# Nanobody mutations against the RimM PRC barrel domain

The target was the PRC barrel domain of ribosome maturation factor RimM from Lactobacillus delbrueckii subsp. bulgaricus.

Target sequence: DGVYYYRELLGCKVLDDESGEEIGELTDIEAPGANDIWEVTDKNGKSFWLPYIPQVVKSVDIDKKEVRVELMEGL

Starting nanobody (VHH), numbered sequentially along the chain: DVQLVESGGGLVQPGGSLRLSCAASGRTSSTAIMGWFRQAPGKEREFIGAIWVRYGVTYYAVSEKGRFTISRDNSKNTLYLQMNSLRPEDTAVYYCAARDATSSFKRAEGYDYWGQGTLVTVSS

Predicted complex (target, then binder):
């Protein structure tokens, strides 16, 4: 149904949809209004924030704890 | 480098509205986040909100939710802050800022480029 609890999403591996490479882990979610934003933290402890929109988040697999994303340059 | 120029500040009565503009120029193609901050006399810069430039997604500080709206005109490379229901406590210098990454977008220290600011005074 596309609606998930934070506890189901936090800790998921975040993978690049094209390459399958692991980008990081979903470490925080904020819901400031119209769109949620997700913090992804890589293995070096560096983080960035993604908007939860279809352009960016391509699939969510709660059973595998995996999320696939498409990142544009400069994100 | 990116150059940012704010405009639209001025004197407004309580309950009034004002729209601030921030014109961006220079090497803007790598800009990921633009944000609005303000600084009242004697206070630290306060985060108001931000926009993911490529996606148009906005984020607002909790205290400003509902009164302020951030938008952007991609064709003009211009960021806007629409402020409604203004109060004397909103008196401050308002700053536009830009950053090439999305980390630390709520903190002033994370932003690489800043405008000079535009003064908003809310007073009878």
């Amino acid at each position: 149904d596309g609606v998930y609890y934070y506890r189901e999403l936090l800790g998921c591996k975040v993978l690049d949809d094209e390459s399958g490479e692991e980008i990081g882990e979903l470490t925080d979610i904020e819901a400031p209004g119209a769109n949620d934003i997700w913090e992804v933290t890589d293995k070096n402890g560096k983080s960035f924030w993604l908007p939860y929109i279809p352009q960016v988040v391509k699939s969510v697999d709660i059973d595998k704890k995996e999320v696939r994303v498409e990142l544009m340059e400069g994100l | 480098d990116v150059q940012l120029v704010e405009s639209g500040g001025g004197l407004v009565q309580p309950g009034g509205s004002l729209r601030l503009s921030c014109a961006a120029s220079g090497r803007t193609s790598s800009t990921a986040i633009m944000g609005w901050f303000r600084q009242a006399p004697g206070k630290e810069r306060e985060f108001i909100g931000a926009i993911w430039v490529r996606y148009g997604v906005t984020y607002y500080a909790v205290s400003e939710k509902g009164r302020f709206t951030i938008s952007r005109d991609n064709s003009k490379n211009t960021l806007y802050l629409q402020m409604n229901s203004l109060r004397p406590e909103d008196t401050a210098v308002y700053y536009c800022a830009a950053r090439d990454a999305t980390s630390s977008f709520k903190r002033a220290e994370g932003y690489d480029y800043w405008g000079q600011g535009t003064l908003v005074t809310v007073s009878s």

All structures and binding effects described here were predicted by computation, and none is an experimental finding.

## 1. W52F

In the binder's CDR2, W52 lay against target I37, W49 and P51 and hydrogen-bonded to the W49 backbone. Mutation to phenylalanine was predicted to be deleterious, so the starting design remained the parent. F52 kept the packing but had no ring NH to donate the hydrogen bond, which probably mattered in this pose. Binder R54 and Y59 also lost their packing against target M72 and E30, respectively.

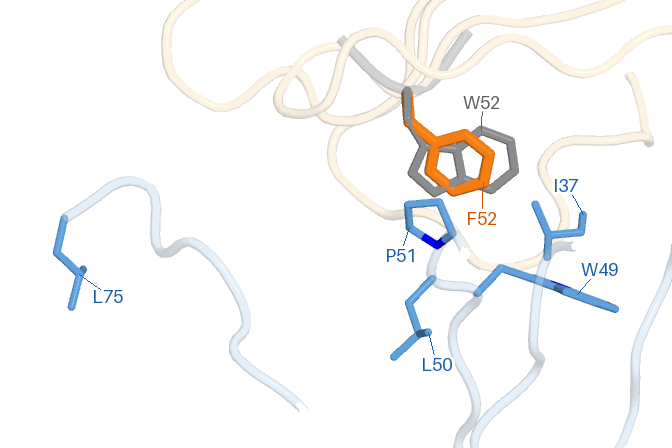
W52F beside target I37, W49, L50, P51 and L75, with the old side chain gray, the new one orange and target residues blue. Only one of the repeated predictions is pictured each time, with dashes for its possible hydrogen bonds; the text counts only contacts that most of the models share.

## 2. D100S

Serine replaced D100 of CDR3, which only grazed target G74. The candidate probably ranked worse than the parent and was dropped. S100 just reached target L75, while binder A32 and R54 gained contacts with target L75 and E73, respectively. These additions did not explain the apparent decline.

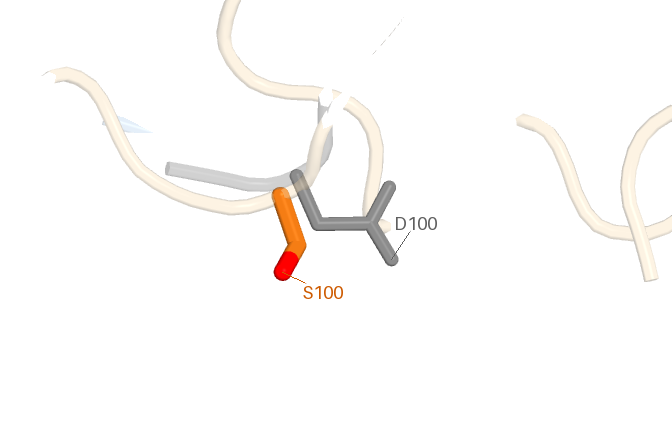
D100S, with no target residue near enough to be drawn.

## 3. R54W

R54 of CDR2, which rested on target M72, became tryptophan. The mutation was predicted to be neutral and was not kept. The indole spread across target M72, E73, G74 and L75, and binder S103 gained a hydrogen bond to the target S47 backbone, while binder Y59 stopped packing against target E30. Covering more of the target's C-terminal tail from here seemed to offer no net benefit.

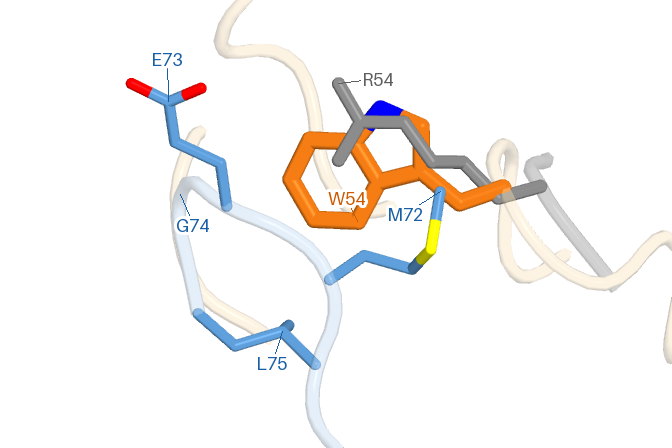
R54W with target M72, E73, G74 and L75.

## 4. Y59I, T102W and S104N

This candidate changed three binder residues. Y59 had hydrogen-bonded to target E30 and packed against E30, P32 and I37; T102 had hydrogen-bonded to the target W49 backbone; S104 had no consistent partner. Together the mutations were predicted to strengthen binding, and the candidate became the parent.

The nanobody shifted on the target. W102 settled against target F48, L50, P51, V56 and L71, while I59 retained P32 and I37. N104 hydrogen-bonded to target S47 and W49 and also paired backbone to backbone with S47, as binder S103 now did with W49. Binder W52 gained target L50 and binder K106 gained W49, whereas binder Y55 and V57 left target P51 and binder F105 left I37. Burying an indole in a hydrophobic patch and pairing CDR3 with a target strand plausibly drove the gain, but no single mutation could be credited.

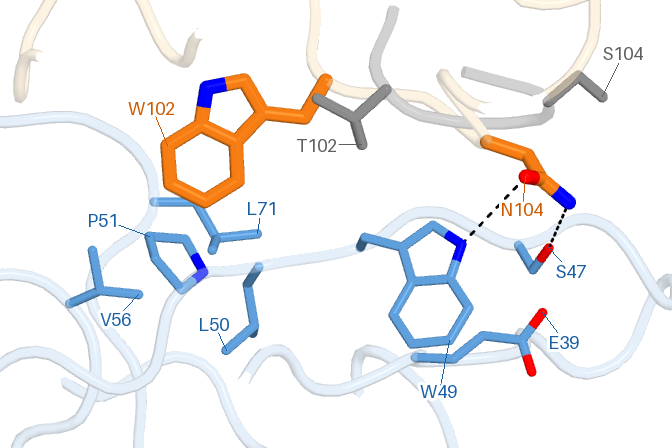
T102W and S104N among target E39, S47, W49, L50, P51, V56 and L71.

## 5. S103P

Proline replaced binder S103, whose main chain was hydrogen-bonded to that of target W49. The candidate scored far below the parent and was discarded. It could not be placed reliably on the target. Proline lacks an amide hydrogen and restricts backbone geometry, so it may have disrupted the close pairing of CDR3 with the strand.

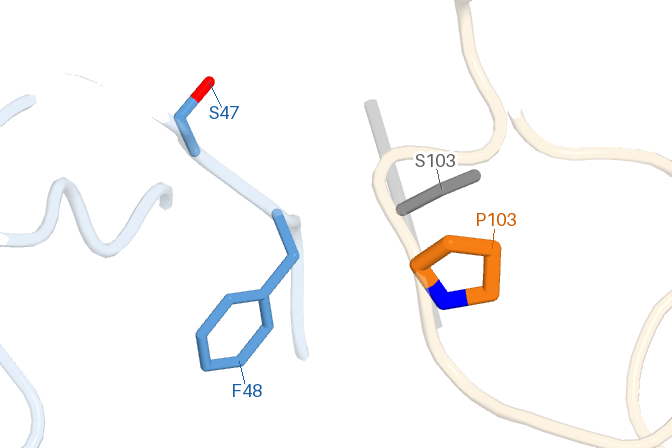
S103P near target S47 and F48.

## 6. R54Q

Binder R54, now in only glancing contact with target E73, was changed to glutamine. This came out slightly ahead in the prediction and was carried forward. Q54 leaned on target M72. The shorter, uncharged side chain may have fitted this parent a little more easily, though so small a gain implied no general preference.

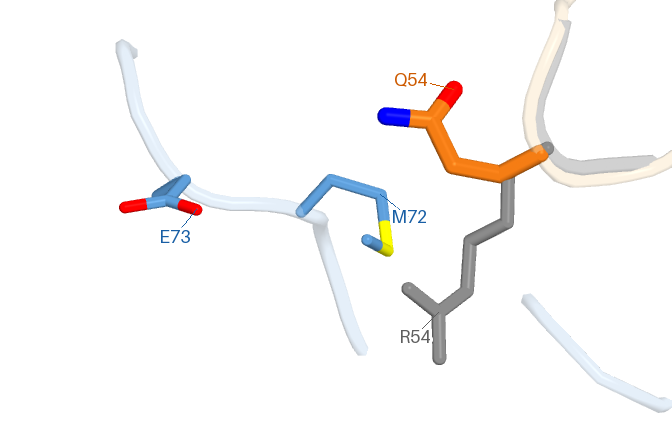
R54Q next to target M72 and E73.

## 7. R99I

Isoleucine replaced R99 of CDR3, a residue with no persistent target contact. The mutation was predicted to be slightly beneficial and joined the parent. I99 did not engage the target either. Binder A32 picked up target L75 and binder V57 picked up target I53, while the hydrogen bond from binder W52 to target W49 and the backbone pairing of binder N104 with target S47 disappeared. The benefit was presumably indirect, perhaps through the shape of the loop.

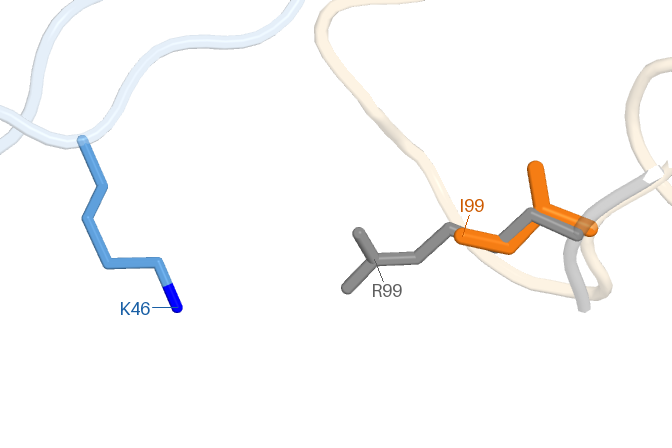
R99I with target K46.

## 8. T31L, Y55W and N104F

Of the binder residues mutated here, T31 in CDR1 had no stable contact, Y55 lay on target I53, Q55 and V56, and N104 hydrogen-bonded to target S47 and W49. The combination ranked far worse, and the parent stood. No reliable complex emerged. Phenylalanine could not have made asparagine's side-chain hydrogen bonds, and tryptophan may have crowded position 55, but the individual effects could not be separated.

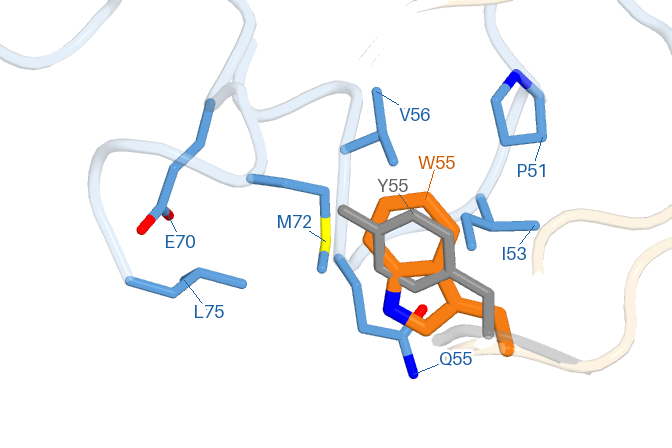
Y55W with target P51, I53, Q55, V56, E70, M72 and L75.

## 9. Q54R

Binder Q54, which touched target M72 and L75 in this parent, was returned to arginine. The candidate scored level with the parent, so glutamine stayed. R54 touched the same residues, suggesting that the aliphatic stem common to both side chains mattered more than the charge.

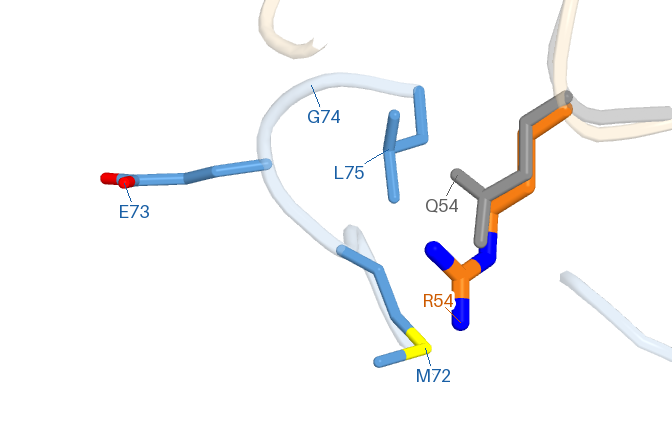
Q54R alongside target M72, E73, G74 and L75.

## 10. W52F

Phenylalanine again replaced binder W52, which now packed against target I37, W49, L50 and P51. The candidate ranked slightly better and became the parent. F52 kept only L50 and P51, while binder F105 regained target I37. Unlike in candidate 1, the tryptophan had no hydrogen bond left to lose, which may explain why a smaller ring was acceptable in the shifted pose.

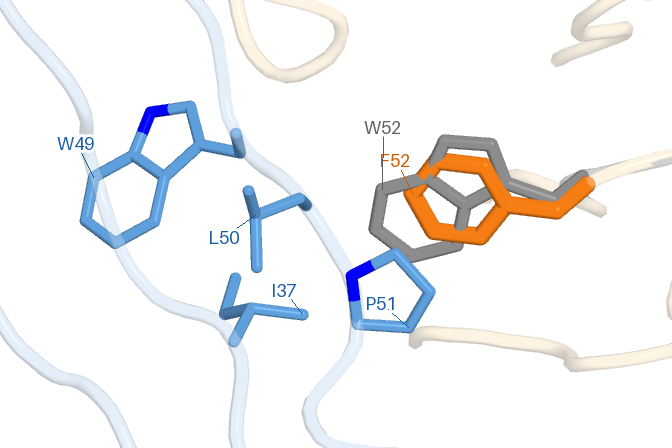
W52F against target I37, W49, L50 and P51.

## 11. W102S, S103P and K106R

All three mutations fell in CDR3. W102 had covered target F48, L50, P51, V56, L71 and L75; S103 had paired with the target W49 backbone; K106 had formed a salt bridge with target E30 and lain against W49. The set was predicted to weaken binding greatly and was rejected.

S102 merely brushed target S47, F48 and W49. P103 touched S47 and still made a backbone hydrogen bond to W49, and R106 kept the salt bridge but not the W49 packing. Binder F52 and Q54 gained contacts, while binder Y55 lost target Q55 and binder N104 lost its bond to W49. Emptying the hydrophobic patch was a likely cause, although proline alone had already been strongly deleterious in the prediction.

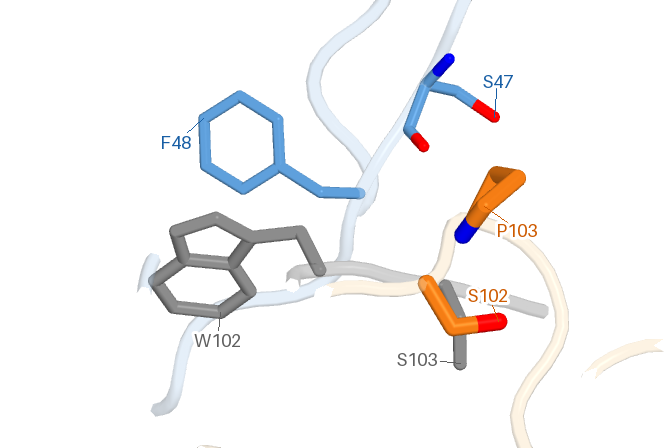
W102S and S103P near target S47 and F48, with the old binder laid onto the new pose.

## 12. S29N

S29 in CDR1, which had no regular partner on the target, became asparagine. The prediction was essentially unchanged, and the parent was retained. N29 likewise stayed out of the interface, probably explaining the indifference, although binder Q54 gained contact with target L75.

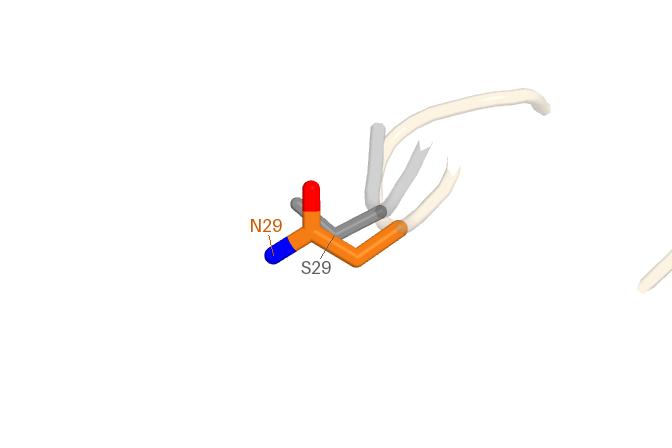
S29N, with no target residue within drawing distance.

## 13. S30T

Threonine replaced S30 of CDR1, which skimmed target G74. The candidate ranked about even with the parent and was not adopted. T30 packed against target L75, and both T30 and binder S29 hydrogen-bonded to the L75 backbone. Binder V62 also reached target P32, but binder W102 lost target V56 and L75. The peripheral gains may have been offset by poorer packing at the center.

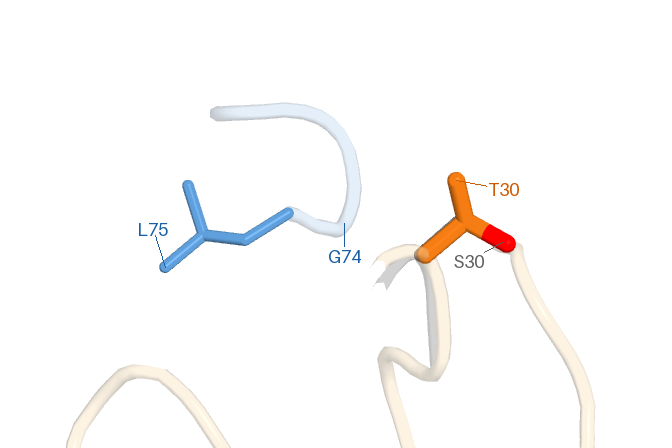
S30T beside target G74 and L75.

## 14. W102V

Binder W102, seated on target F48, L50, P51, V56, L71 and L75, was mutated to valine. The candidate came out far behind in the prediction and was set aside. It yielded no trustworthy binding mode. This single change suggested that hydrophobic character alone was insufficient, and that spanning the patch took the reach and broad face of the indole.

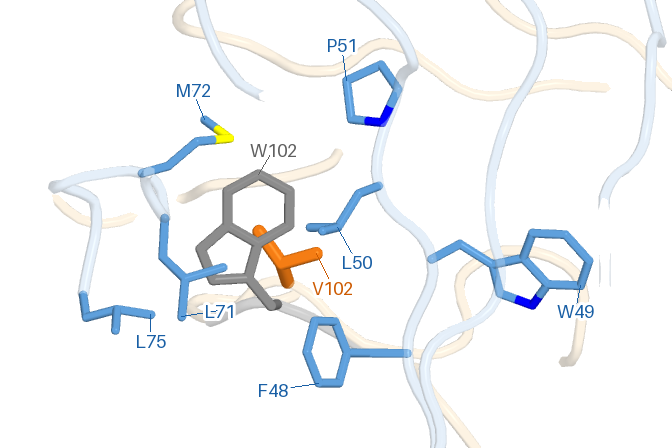
W102V amid target F48, W49, L50, P51, L71, M72 and L75.

## 15. Q54R

Arginine once more replaced binder Q54, which contacted target M72 in a parent now carrying F52. The candidate scored slightly above that parent and succeeded it. R54 also rested on M72, so the contacts did not account for the gain. Across the variants at this position, preferences appeared weak and dependent on the surrounding sequence.

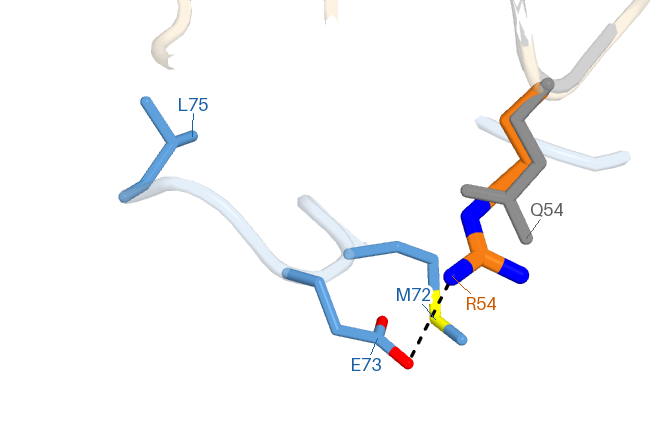
Q54R with target M72, E73 and L75.

## 16. S103Y

Tyrosine replaced binder S103, the backbone partner of target W49. The mutation was predicted to be strongly deleterious, and the parent was kept. No dependable pose was obtained. Because tyrosine retains the amide hydrogen that proline lacks, the results together suggested that this position needed a small residue as well as an unrestricted backbone.

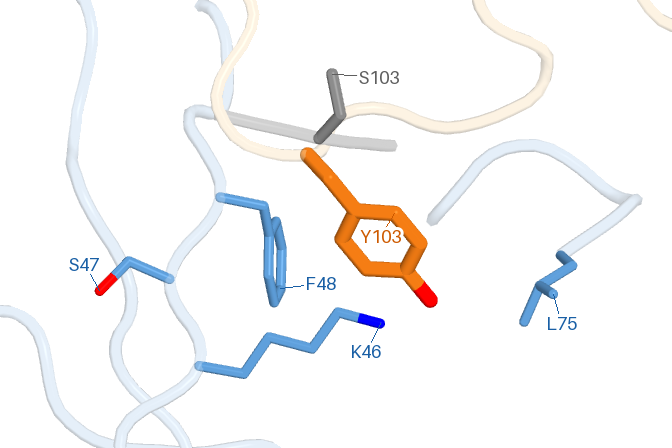
S103Y near target K46, S47, F48 and L75.

## The final design and what the predictions favored

Candidate 15 was the best design overall and ranked far better than the start. It carried W52F, Y59I, R99I, T102W and S104N, with position 54 back at its original arginine.

Final sequence: DVQLVESGGGLVQPGGSLRLSCAASGRTSSTAIMGWFRQAPGKEREFIGAIFVRYGVTIYAVSEKGRFTISRDNSKNTLYLQMNSLRPEDTAVYYCAAIDAWSNFKRAEGYDYWGQGTLVTVSS

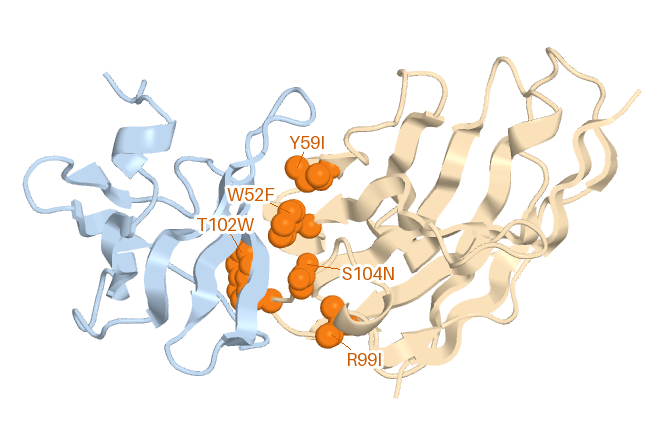
The whole final complex, with the target pale blue, the binder pale orange and side chains that differ from the start as orange spheres.

The predictions favored a CDR3 that combined a large aromatic anchor with close pairing to a target strand. Binder W102 covered target F48, L50, P51, V56, L71 and L75 and hydrogen-bonded to the M72 backbone. Beside it, the small S103 paired with the target W49 backbone, and the polar N104 also hydrogen-bonded to W49. Binder F105 lay on target I37 and W49, and binder K106 supplied a positive charge opposite target E30, although positions 104 to 106 were never varied alone.

CDR2 added largely nonpolar packing: F52 on target L50 and P51, Y55 on I53, Q55 and V56, V57 on N35 and I53, and I59 on P32 and I37. At binder position 52, tryptophan was preferred while it donated a hydrogen bond, and phenylalanine slightly once it did not. Position 54, against target M72, tolerated arginine, glutamine and tropherbicide-sized bulk in the form of tryptophan.

The predictions argued most clearly against shrinking binder W102 or placing proline or a bulky ring at position 103, and also against combining T31L, Y55W and N104F. Extra contacts with the target's tail through W54 or T30 brought no predicted advantage. The favored binder kept the hydrophobic patch filled and CDR3 close against the strand at target W49.